# An antibody Fv against a helix-turn-helix transcriptional regulator

The target, a helix-turn-helix transcriptional regulator from Alphaproteobacteria (possibly a single domain of it): MSLLASQCRAARALLAWSQDDLVGASKVTKSTIANFEAGKRNPYERTLDDLRAAFEAAGVEFIGAGTASPEGGAGVRLKGGA

The starting Fv: VH: DVQLQESGPSLVKPSQTLSLTCSVTGDPDIADAWSWIRKFPGNRLEYMGYVYSDGDAEYNPSLKSRISITRDTSKNQYYLDLNSVTTEDTATYYCANLGKGYWGQGTLVTVSA VL: DIVLTQSPATLSVTPGNSVSLSCRASQSIGSYLHWYQQKSHESPRLLIKAASTLMSGIPSRFSGSGSGTDFTLSINSVETEDFGMYFCQQSYDPPFTFGGGTKLEIK

Structure prediction before any mutation:
């Protein structure tokens, strides 16, 4: 399941992480993270999976578009799956 | 409806630089990486490297002393330069977007004296 | 470099029969393995991505399975249009690499 740039920014916000914190947790370079979040690059699937795994290890749950999350902490999501 | 098309010379002399252009049409995602791959006689495929629209590139270490992949984002064109070619560089060259599965039709380049 | 070994090198089949093509990686690559078809005088066509995801427009007789080091492309009821070369490609670690190919030919 691909990680979106907006999900990456939101997950960092949930954890109060800087991009540098994500570098430390994921071993993905800051240049890659910054350009991905800015919409300038679509990294390869493994890179996205590494970022996602770092967030999941820190306790973040990702919700697929159009799916429910019946349990969990407080959060926000866009209507209509975008 | 993204299409890729390679262009450039079909014959290059040893020690020269092989220069190819990949033209991309049909509304490509400018954030994607664009790659060059070649197929040798005998059906062996070799990944050569990629470039992003911001100019960041990464090369197969086997080629890194001789290869340059660049772009002109205003034209949606991506360029391969391979220096100091030998007959071992004879191959069909493809540009591709590997993440999306888009490939050009390929261009045969023969390196011969 | 991650080496992908495809077997058999050549597979002769009568249309209507089913076949399986093998790709083995020299180290674990998770599910970052992709399958391509290449017919004579054509560019490669992506059939299966991420080991098992069938690409849009590819007939359902094609399927992929496996993870880690051992991967299989299966074709149920081979049709005459399926003859050609098949390559696997890994996207786990640069440089990305391709297998040596399996030629699928009419028996």
């Amino acid at each position: 399941m691909s990680l979106l740039a907006s999900q990456c920014r939101a997950a960092r916000a949930l954890l109060a992480w800087s991009q540098d914190d994500l570098v430390g947790a994921s071993k993905v370079t800051k240049s890659t993270i910054a350009n991905f979040e800015a919409g300038k690059r679509n990294p390869y699937e493994r890179t996205l999976d590494d970022l996602r795994a770092a967030f999941e290890a820190a306790g973040v749950e990702f919700i697929g578009a159009g799916t429910a999350s019946p349990e969990g902490g407080a959060g926000v999501r866009l209507k209509g799956g975008a | 409806d993204v299409q890729l098309q390679e262009s450039g010379p079909s014959l290059v002399k040893p020690s020269q630089t092989l220069s190819l252009t990949c033209s991309v049409t049909g509304d490509p995602d400018i954030a994607d990486a664009w790659s060059w791959i070649r197929k040798f006689p005998g059906n062996r495929l070799e990944y050569m490297g990629y470039v992003y629209s911001d100019g960041d590139a990464e090369y197969n270490p086997s080629l890194k002393s001789r290869i340059s992949i660049t772009r002109d984002t205003s034209k949606n064109q991506y360029y391969l330069d391979l220096n100091s070619v030998t007959t071992e560089d004879t191959a069909t060259y493809y540009c591709a977007n590997l993440g999306k599965g888009y490939w050009g039709q390929g261009t045969l380049v023969t390196v011969s004296a | 470099d991650i080496v992908l070994t495809q077997s058999p090198a050549t597979l002769s089949v009568t249309p209507g029969n089913s076949v399986s093509l093998s790709c083995r990686a020299s180290q674990s690559i998770g599910s970052y393995l992709h399958w391509y078809q290449q017919k004579s005088h054509e560019s490669p066509r992506l059939l299966i991505k991420a080991a098992s995801t069938l690409m849009s427009g590819i007939p359902s007789r094609f399927s992929g399975s496996g993870s880690g080091t051992d991967f299989t492309l299966s074709i149920n009821s081979v049709e005459t249009e399926d003859f050609g070369m098949y390559f696997c490609q890994q996207s786990y670690d640069p440089p990305f690499t391709f297998g040596g190919g399996t030629k699928l030919e009419i028996k």

The site was a target loop carrying R41, N42 and Y44, followed by a helix presenting E45, R46 and D49. The heavy chain covered the loop, with aspartates facing the target's R41 and N42. The light chain lay against the helix, and target Y44 met aromatic residues from both chains. Numbering is sequential along each chain and follows no antibody convention.

Every structure here came from a model, and every effect on binding was predicted from those structures rather than measured. Each candidate was compared with its parent, the best design up to that point.

## The aromatic contacts across loop and helix

The first candidate combined heavy-chain A31D and Y52Q with light-chain Y92Q, and it was a much poorer predicted binder. In the parent, heavy-chain A31 and Y52 both rested against target R41 and hydrogen-bonded to the backbone of target N42, while light-chain Y92 lay along target R46. The candidate could not be placed reliably, so its contacts were unknown. Flexible glutamines may have been poor substitutes for rings lying against arginines, but no single change could be blamed.

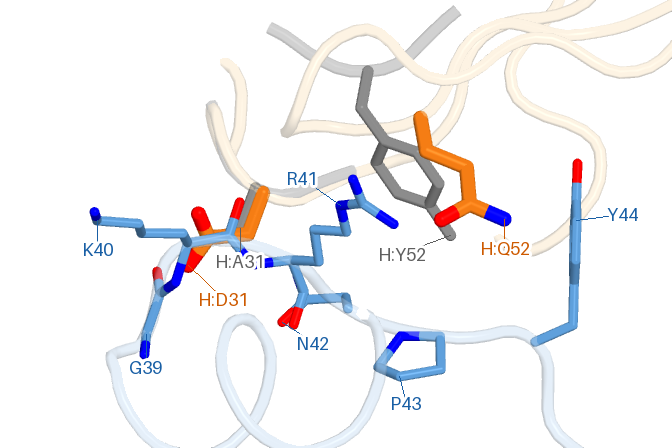
Heavy-chain Y52Q and A31D laid onto the parent's pose beside target G39 through Y44, with old side chains gray, new ones orange and target residues blue. Each close-up shows one of several predicted models, with close polar atoms joined by dashes; the text counts only contacts that most of the models share.

Light-chain Y32Q, K49N and Y92E came next, with a strongly negative predicted effect. All of these positions had faced the helix: Y32 packed against target R46 and D49 and hydrogen-bonded to the latter, K49 formed a salt bridge with target E45, and Y92 contacted target R46. No trustworthy pose emerged. Removing a positive charge and adding a negative one near the helix's acidic residues plausibly compounded the loss of the rings.

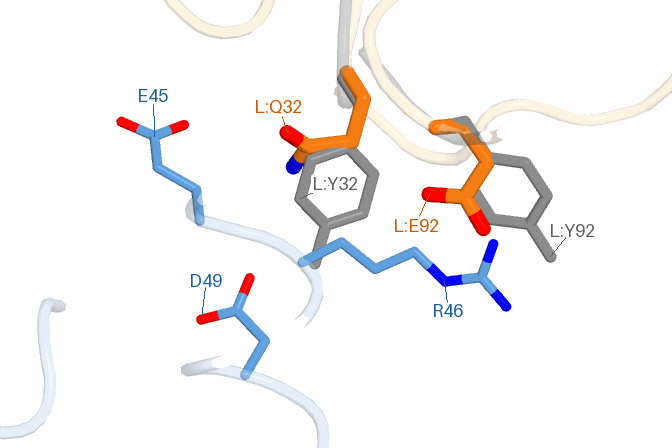
Light-chain Y32Q and Y92E laid onto the parent's pose, with target E45, R46 and D49.

Heavy-chain Y52G with light-chain Y92P and F96R also gave a far poorer predicted binder. The parent had used these rings against target R41, R46 and Y44, respectively. The new pose was too uncertain to read. On chemical grounds, glycine could have left a gap, proline could have distorted CDR-L3, and arginine could have brought an unpaired charge into an aromatic contact.

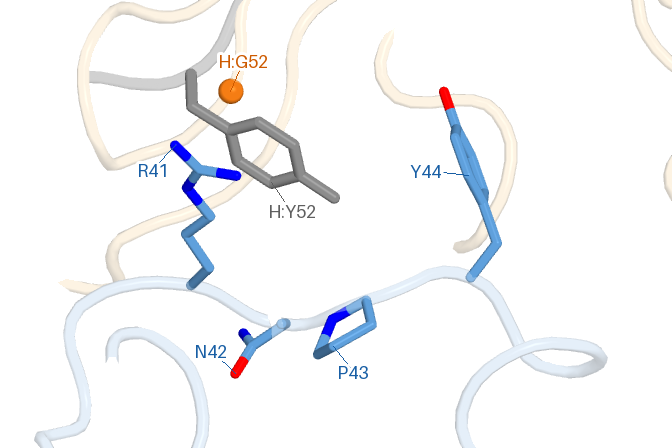
Heavy-chain Y52G superimposed on the parent's pose, near target R41, N42, P43 and Y44.

## CDR-H1 at target N42 and CDR-L3 at target R46

For heavy-chain D29F with light-chain Y92D, the predicted effect was negative. Heavy-chain D29 had hydrogen-bonded to target N42, whereas the phenylalanine found no lasting partner. Light-chain D92 kept the backbone hydrogen bond to target R46 and replaced the ring's packing with a salt bridge, but neighboring light-chain D93 lost its own bridge to that arginine. The added acid thus seemed only to move an existing interaction.

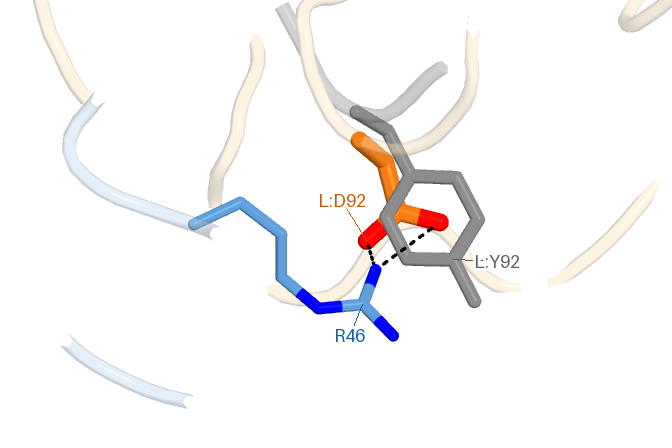
Light-chain Y92D beside target R46.

A candidate with heavy-chain D29N and light-chain Y92R was a poorer predicted binder as well. Without a dependable pose, there was no telling whether the hydrogen bond to target N42 or the packing against target R46 survived. An arginine facing another arginine could have been repelled, although the loss of the heavy-chain charge might also have mattered.

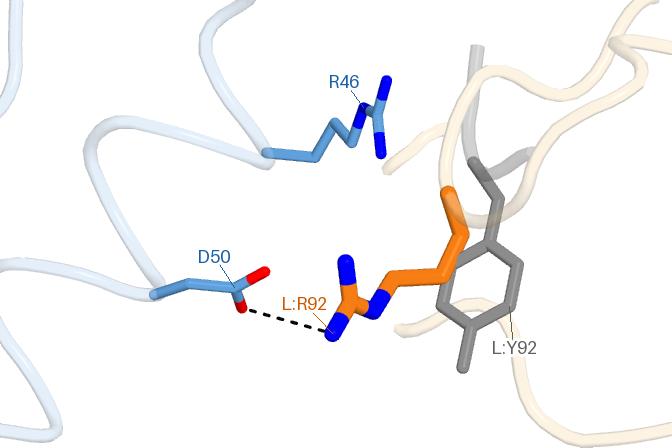
Light-chain Y92R with target R46 and D50.

## Around target Y44

Heavy-chain A31L and Y50H, together with light-chain F96I, had a negative predicted effect. Heavy-chain Y50 and light-chain F96 had been the partners of target Y44, and heavy-chain A31 had sat close enough to the loop to bond backbone to backbone with target N42. This candidate's placement was also unresolved. Leucine may have crowded that close approach, or the smaller replacements may have covered the target tyrosine less well.

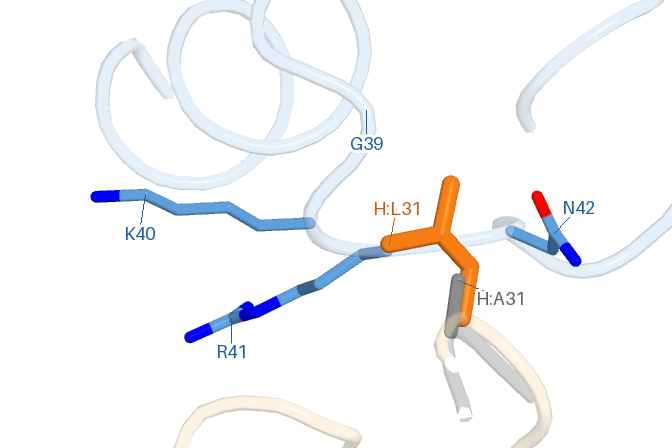
Heavy-chain A31L laid onto the parent's pose, alongside target G39, K40, R41 and N42.

The single change light-chain S91E produced a better predicted binder. The serine had only grazed target R46, whereas the glutamate packed against target Y44. No salt bridge appeared, so the benefit probably came from the longer side chain's reach more than from charge pairing. This candidate became the parent.

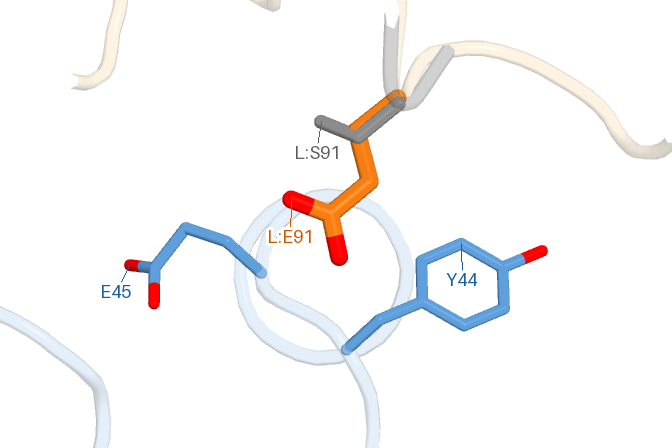
Light-chain S91E with target Y44 and E45.

On that background, heavy-chain Y52F and G99Q were combined with light-chain Y92H, and the predicted effect was positive. Heavy-chain F52 gave up the tyrosine's packing on target N42 and its hydrogen bond to that backbone, but stayed against target R41 and now met target Y44. In CDR-H3, where glycine had made no persistent contact, Q99 bonded to the same N42 backbone and also leaned on Y44. Light-chain H92 preserved the packing and backbone hydrogen bond at target R46 and added further hydrogen bonding to it.

Elsewhere, heavy-chain A33 came against target Y44, heavy-chain Y50 recovered its contact with that ring, and heavy-chain D54 hydrogen-bonded to target N35. Fuller enclosure of Y44 was a reasonable explanation, though the changes were never separated. All three were carried forward in the new parent.

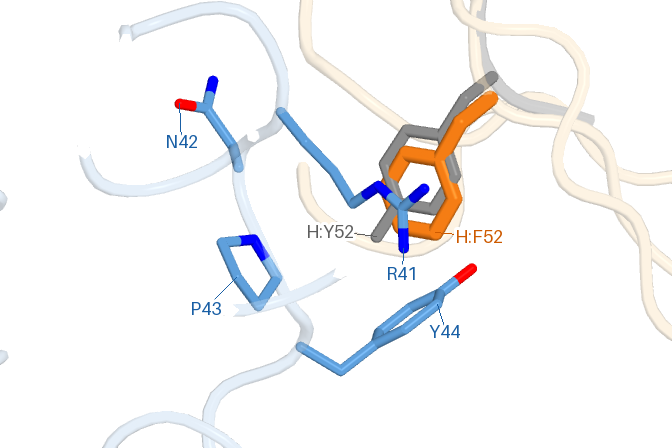
Heavy-chain Y52F among target R41, N42, P43 and Y44.

## CDR-L1 and the target helix

Light-chain Y32I, on its own, had a strongly negative predicted effect. The tyrosine had spanned target E45, R46 and D49 and hydrogen-bonded to D49. Isoleucine still touched E45 and R46 but lost D49 altogether. Because nothing else was changed, this was good evidence that the tyrosine's length and hydroxyl mattered, and that a hydrophobic side chain was not enough in itself.

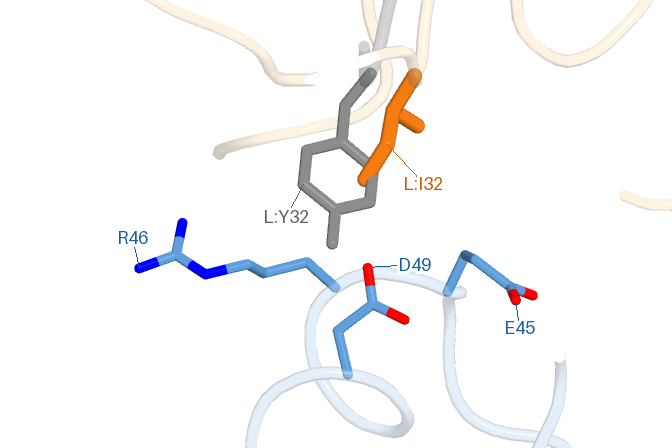
Light-chain Y32I facing target E45, R46 and D49.

With heavy-chain D32N and A33L plus light-chain Y32T, the candidate was a much poorer predicted binder. Threonine retained packing across target E45, R46 and D49, but not the hydrogen bond to D49. Heavy-chain N32 still bonded to target N42, while L33 hardly reached target Y44, and heavy-chain Y50 and F52 came away from that ring too. Heavy-chain A31 also lost its packing against target N42.

New contacts, including heavy-chain Q99 packing with target N42 and light-chain H34 with target E45, did not compensate. The missing bond to D49 echoed the isoleucine result, although disruption around Y44 could have contributed as much.

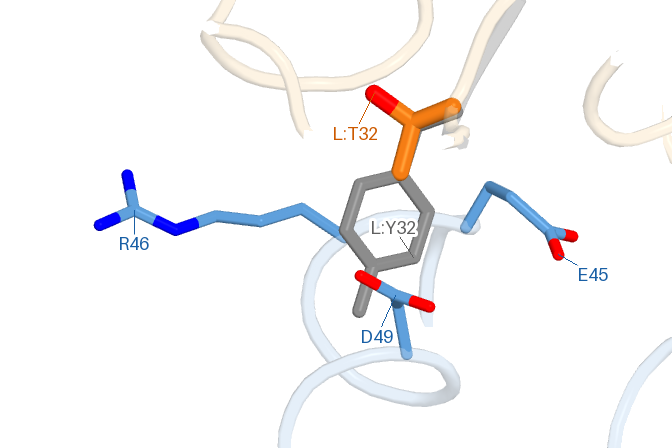
Light-chain Y32T with target E45, R46 and D49, the parent laid onto the candidate's pose.

## The aspartates and the rings beside them

The predicted effect of heavy-chain Y50I and D56E with light-chain D93N was strongly negative. Heavy-chain I50 only brushed target Y44, which also lost heavy-chain A33 and Q99 and light-chain E91 as packing partners. Heavy-chain E56 kept the salt bridge to target R41 without the aspartate's packing, and light-chain N93 offered target R46 a hydrogen bond in place of a salt bridge.

Heavy-chain E58 and light-chain P94 picked up contacts with target Y44, and heavy-chain S53 bonded to the backbone of target K40. The rearranged interface apparently fitted less well despite these additions.

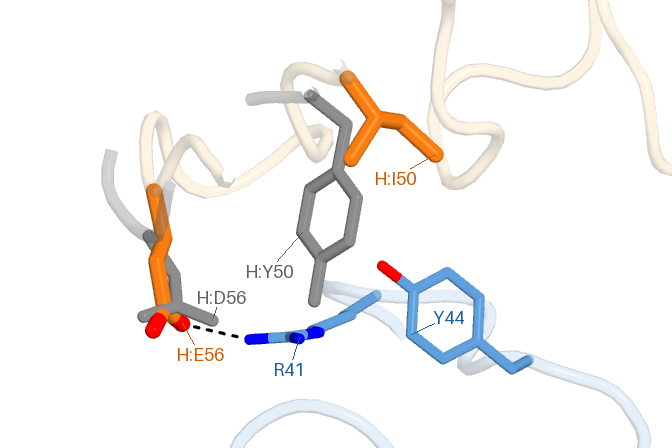
Heavy-chain D56E and Y50I with target R41 and Y44.

Heavy-chain D32A and S53G made a poorer predicted binder. Alanine could not supply the aspartate's hydrogen bond to target N42 and was left in marginal contact with it. Heavy-chain position 53 had no stable target contact before or after, and heavy-chain A31 gained packing against target K40. The lost hydrogen bond was the simplest explanation, though glycine might also have loosened CDR-H2.

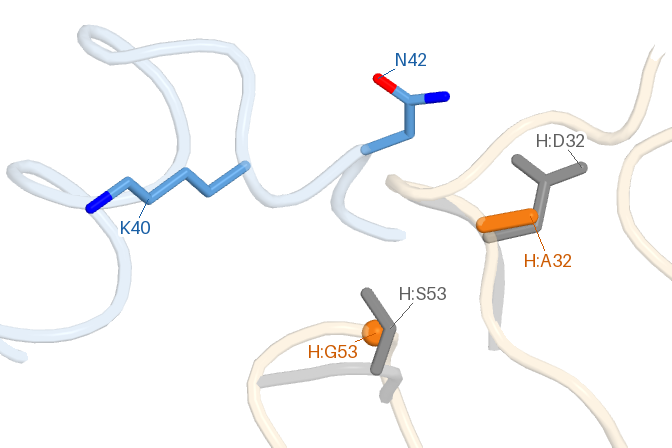
Heavy-chain D32A and S53G with target K40 and N42.

Light-chain F96S was tried alone, and its predicted effect was negative. Phenylalanine had rested against target Y44, whereas serine made no consistent contact with the target. A small polar group presumably left part of the tyrosine ring uncovered, even with its other neighbors present.

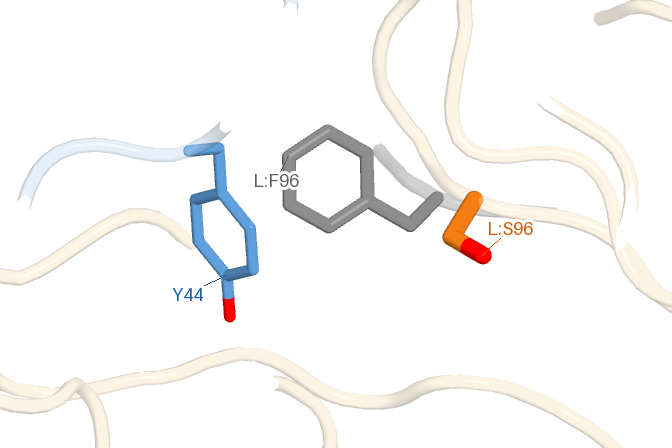
Light-chain F96S and target Y44.

## The heavy-chain loops near target R41

Heavy-chain A57L and E58N together yielded a better predicted binder. Neither position held a sustained contact with the target in either design. The one gain was nearby, where heavy-chain D54 now packed against target R41. A small adjustment of CDR-H2 was possible, but the contacts did not really explain the result or show which change mattered. Both were kept, and this candidate became the parent.

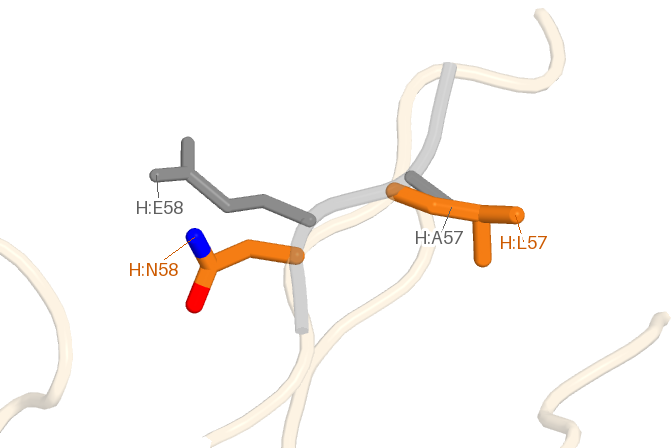
Heavy-chain A57L and E58N, with no target residue near enough to be drawn.

Combining heavy-chain A31Q and Q99N with light-chain Y32V had a large negative predicted effect. In the parent, heavy-chain A31 fitted against target R41 and N42, heavy-chain Q99 linked the N42 backbone with target Y44, and light-chain Y32 bonded to target D49. The modelling gave no reliable arrangement for the candidate. Valine's side chain could not have made that bond to D49, consistent with the other replacements there. Added bulk at heavy-chain 31 and shorter reach at heavy-chain 99 may also have contributed.

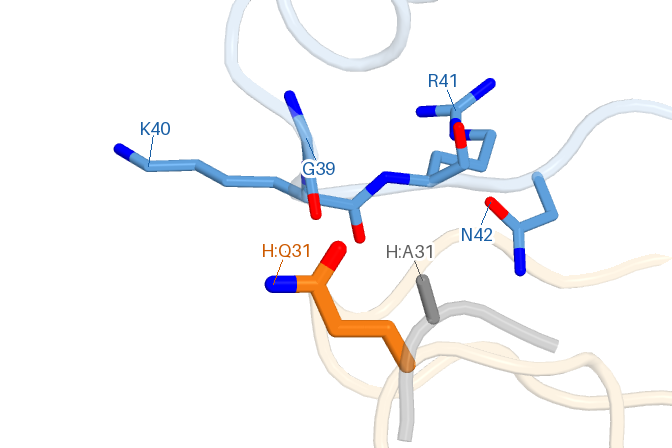
Heavy-chain A31Q laid onto the parent's pose, next to target G39, K40, R41 and N42.

## The interface as a whole

The best design carried heavy-chain Y52F, A57L, E58N and G99Q with light-chain S91E and Y92H. It was a far better predicted binder than the starting Fv, and its interface was modelled with moderate confidence.

Its sequence: VH: DVQLQESGPSLVKPSQTLSLTCSVTGDPDIADAWSWIRKFPGNRLEYMGYVFSDGDLNYNPSLKSRISITRDTSKNQYYLDLNSVTTEDTATYYCANLQKGYWGQGTLVTVSA VL: DIVLTQSPATLSVTPGNSVSLSCRASQSIGSYLHWYQQKSHESPRLLIKAASTLMSGIPSRFSGSGSGTDFTLSINSVETEDFGMYFCQQEHDPPFTFGGGTKLEIK

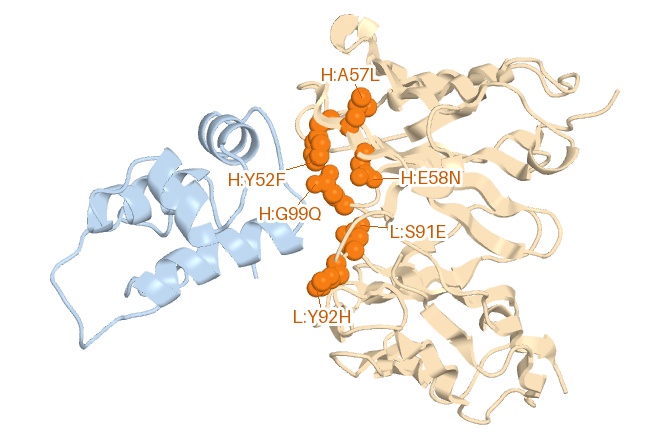
The whole final complex, with the target pale blue, the binder pale orange and side chains that differ from the start as orange spheres.

The predictions favored a binder that surrounded target Y44 from both chains. That meant aromatic rings at heavy-chain 50 and 52 and light-chain 96, a small alanine at heavy-chain 33, and the long polar side chains of heavy-chain Q99 and light-chain E91. Of these, only light-chain 91 and 96 were tested singly.

On the helix, the clearest preference was for tyrosine at light-chain 32, able both to pack and to hydrogen-bond to target D49. Target R46 was best served by histidine at light-chain 92 beside aspartate at 93. On the loop, the favored arrangement kept heavy-chain D54 and D56 paired with target R41, heavy-chain D29 and D32 bonded to target N42, and a small residue at heavy-chain 31 where the backbones met.

The predictions went against shortening light-chain Y32 or stripping the ring from light-chain F96. With less certainty, since these changes came in combinations, they also disfavored non-aromatic residues at heavy-chain 52 or light-chain 92, extra bulk at heavy-chain 31 or 33, and replacement of the aspartates that contacted the target.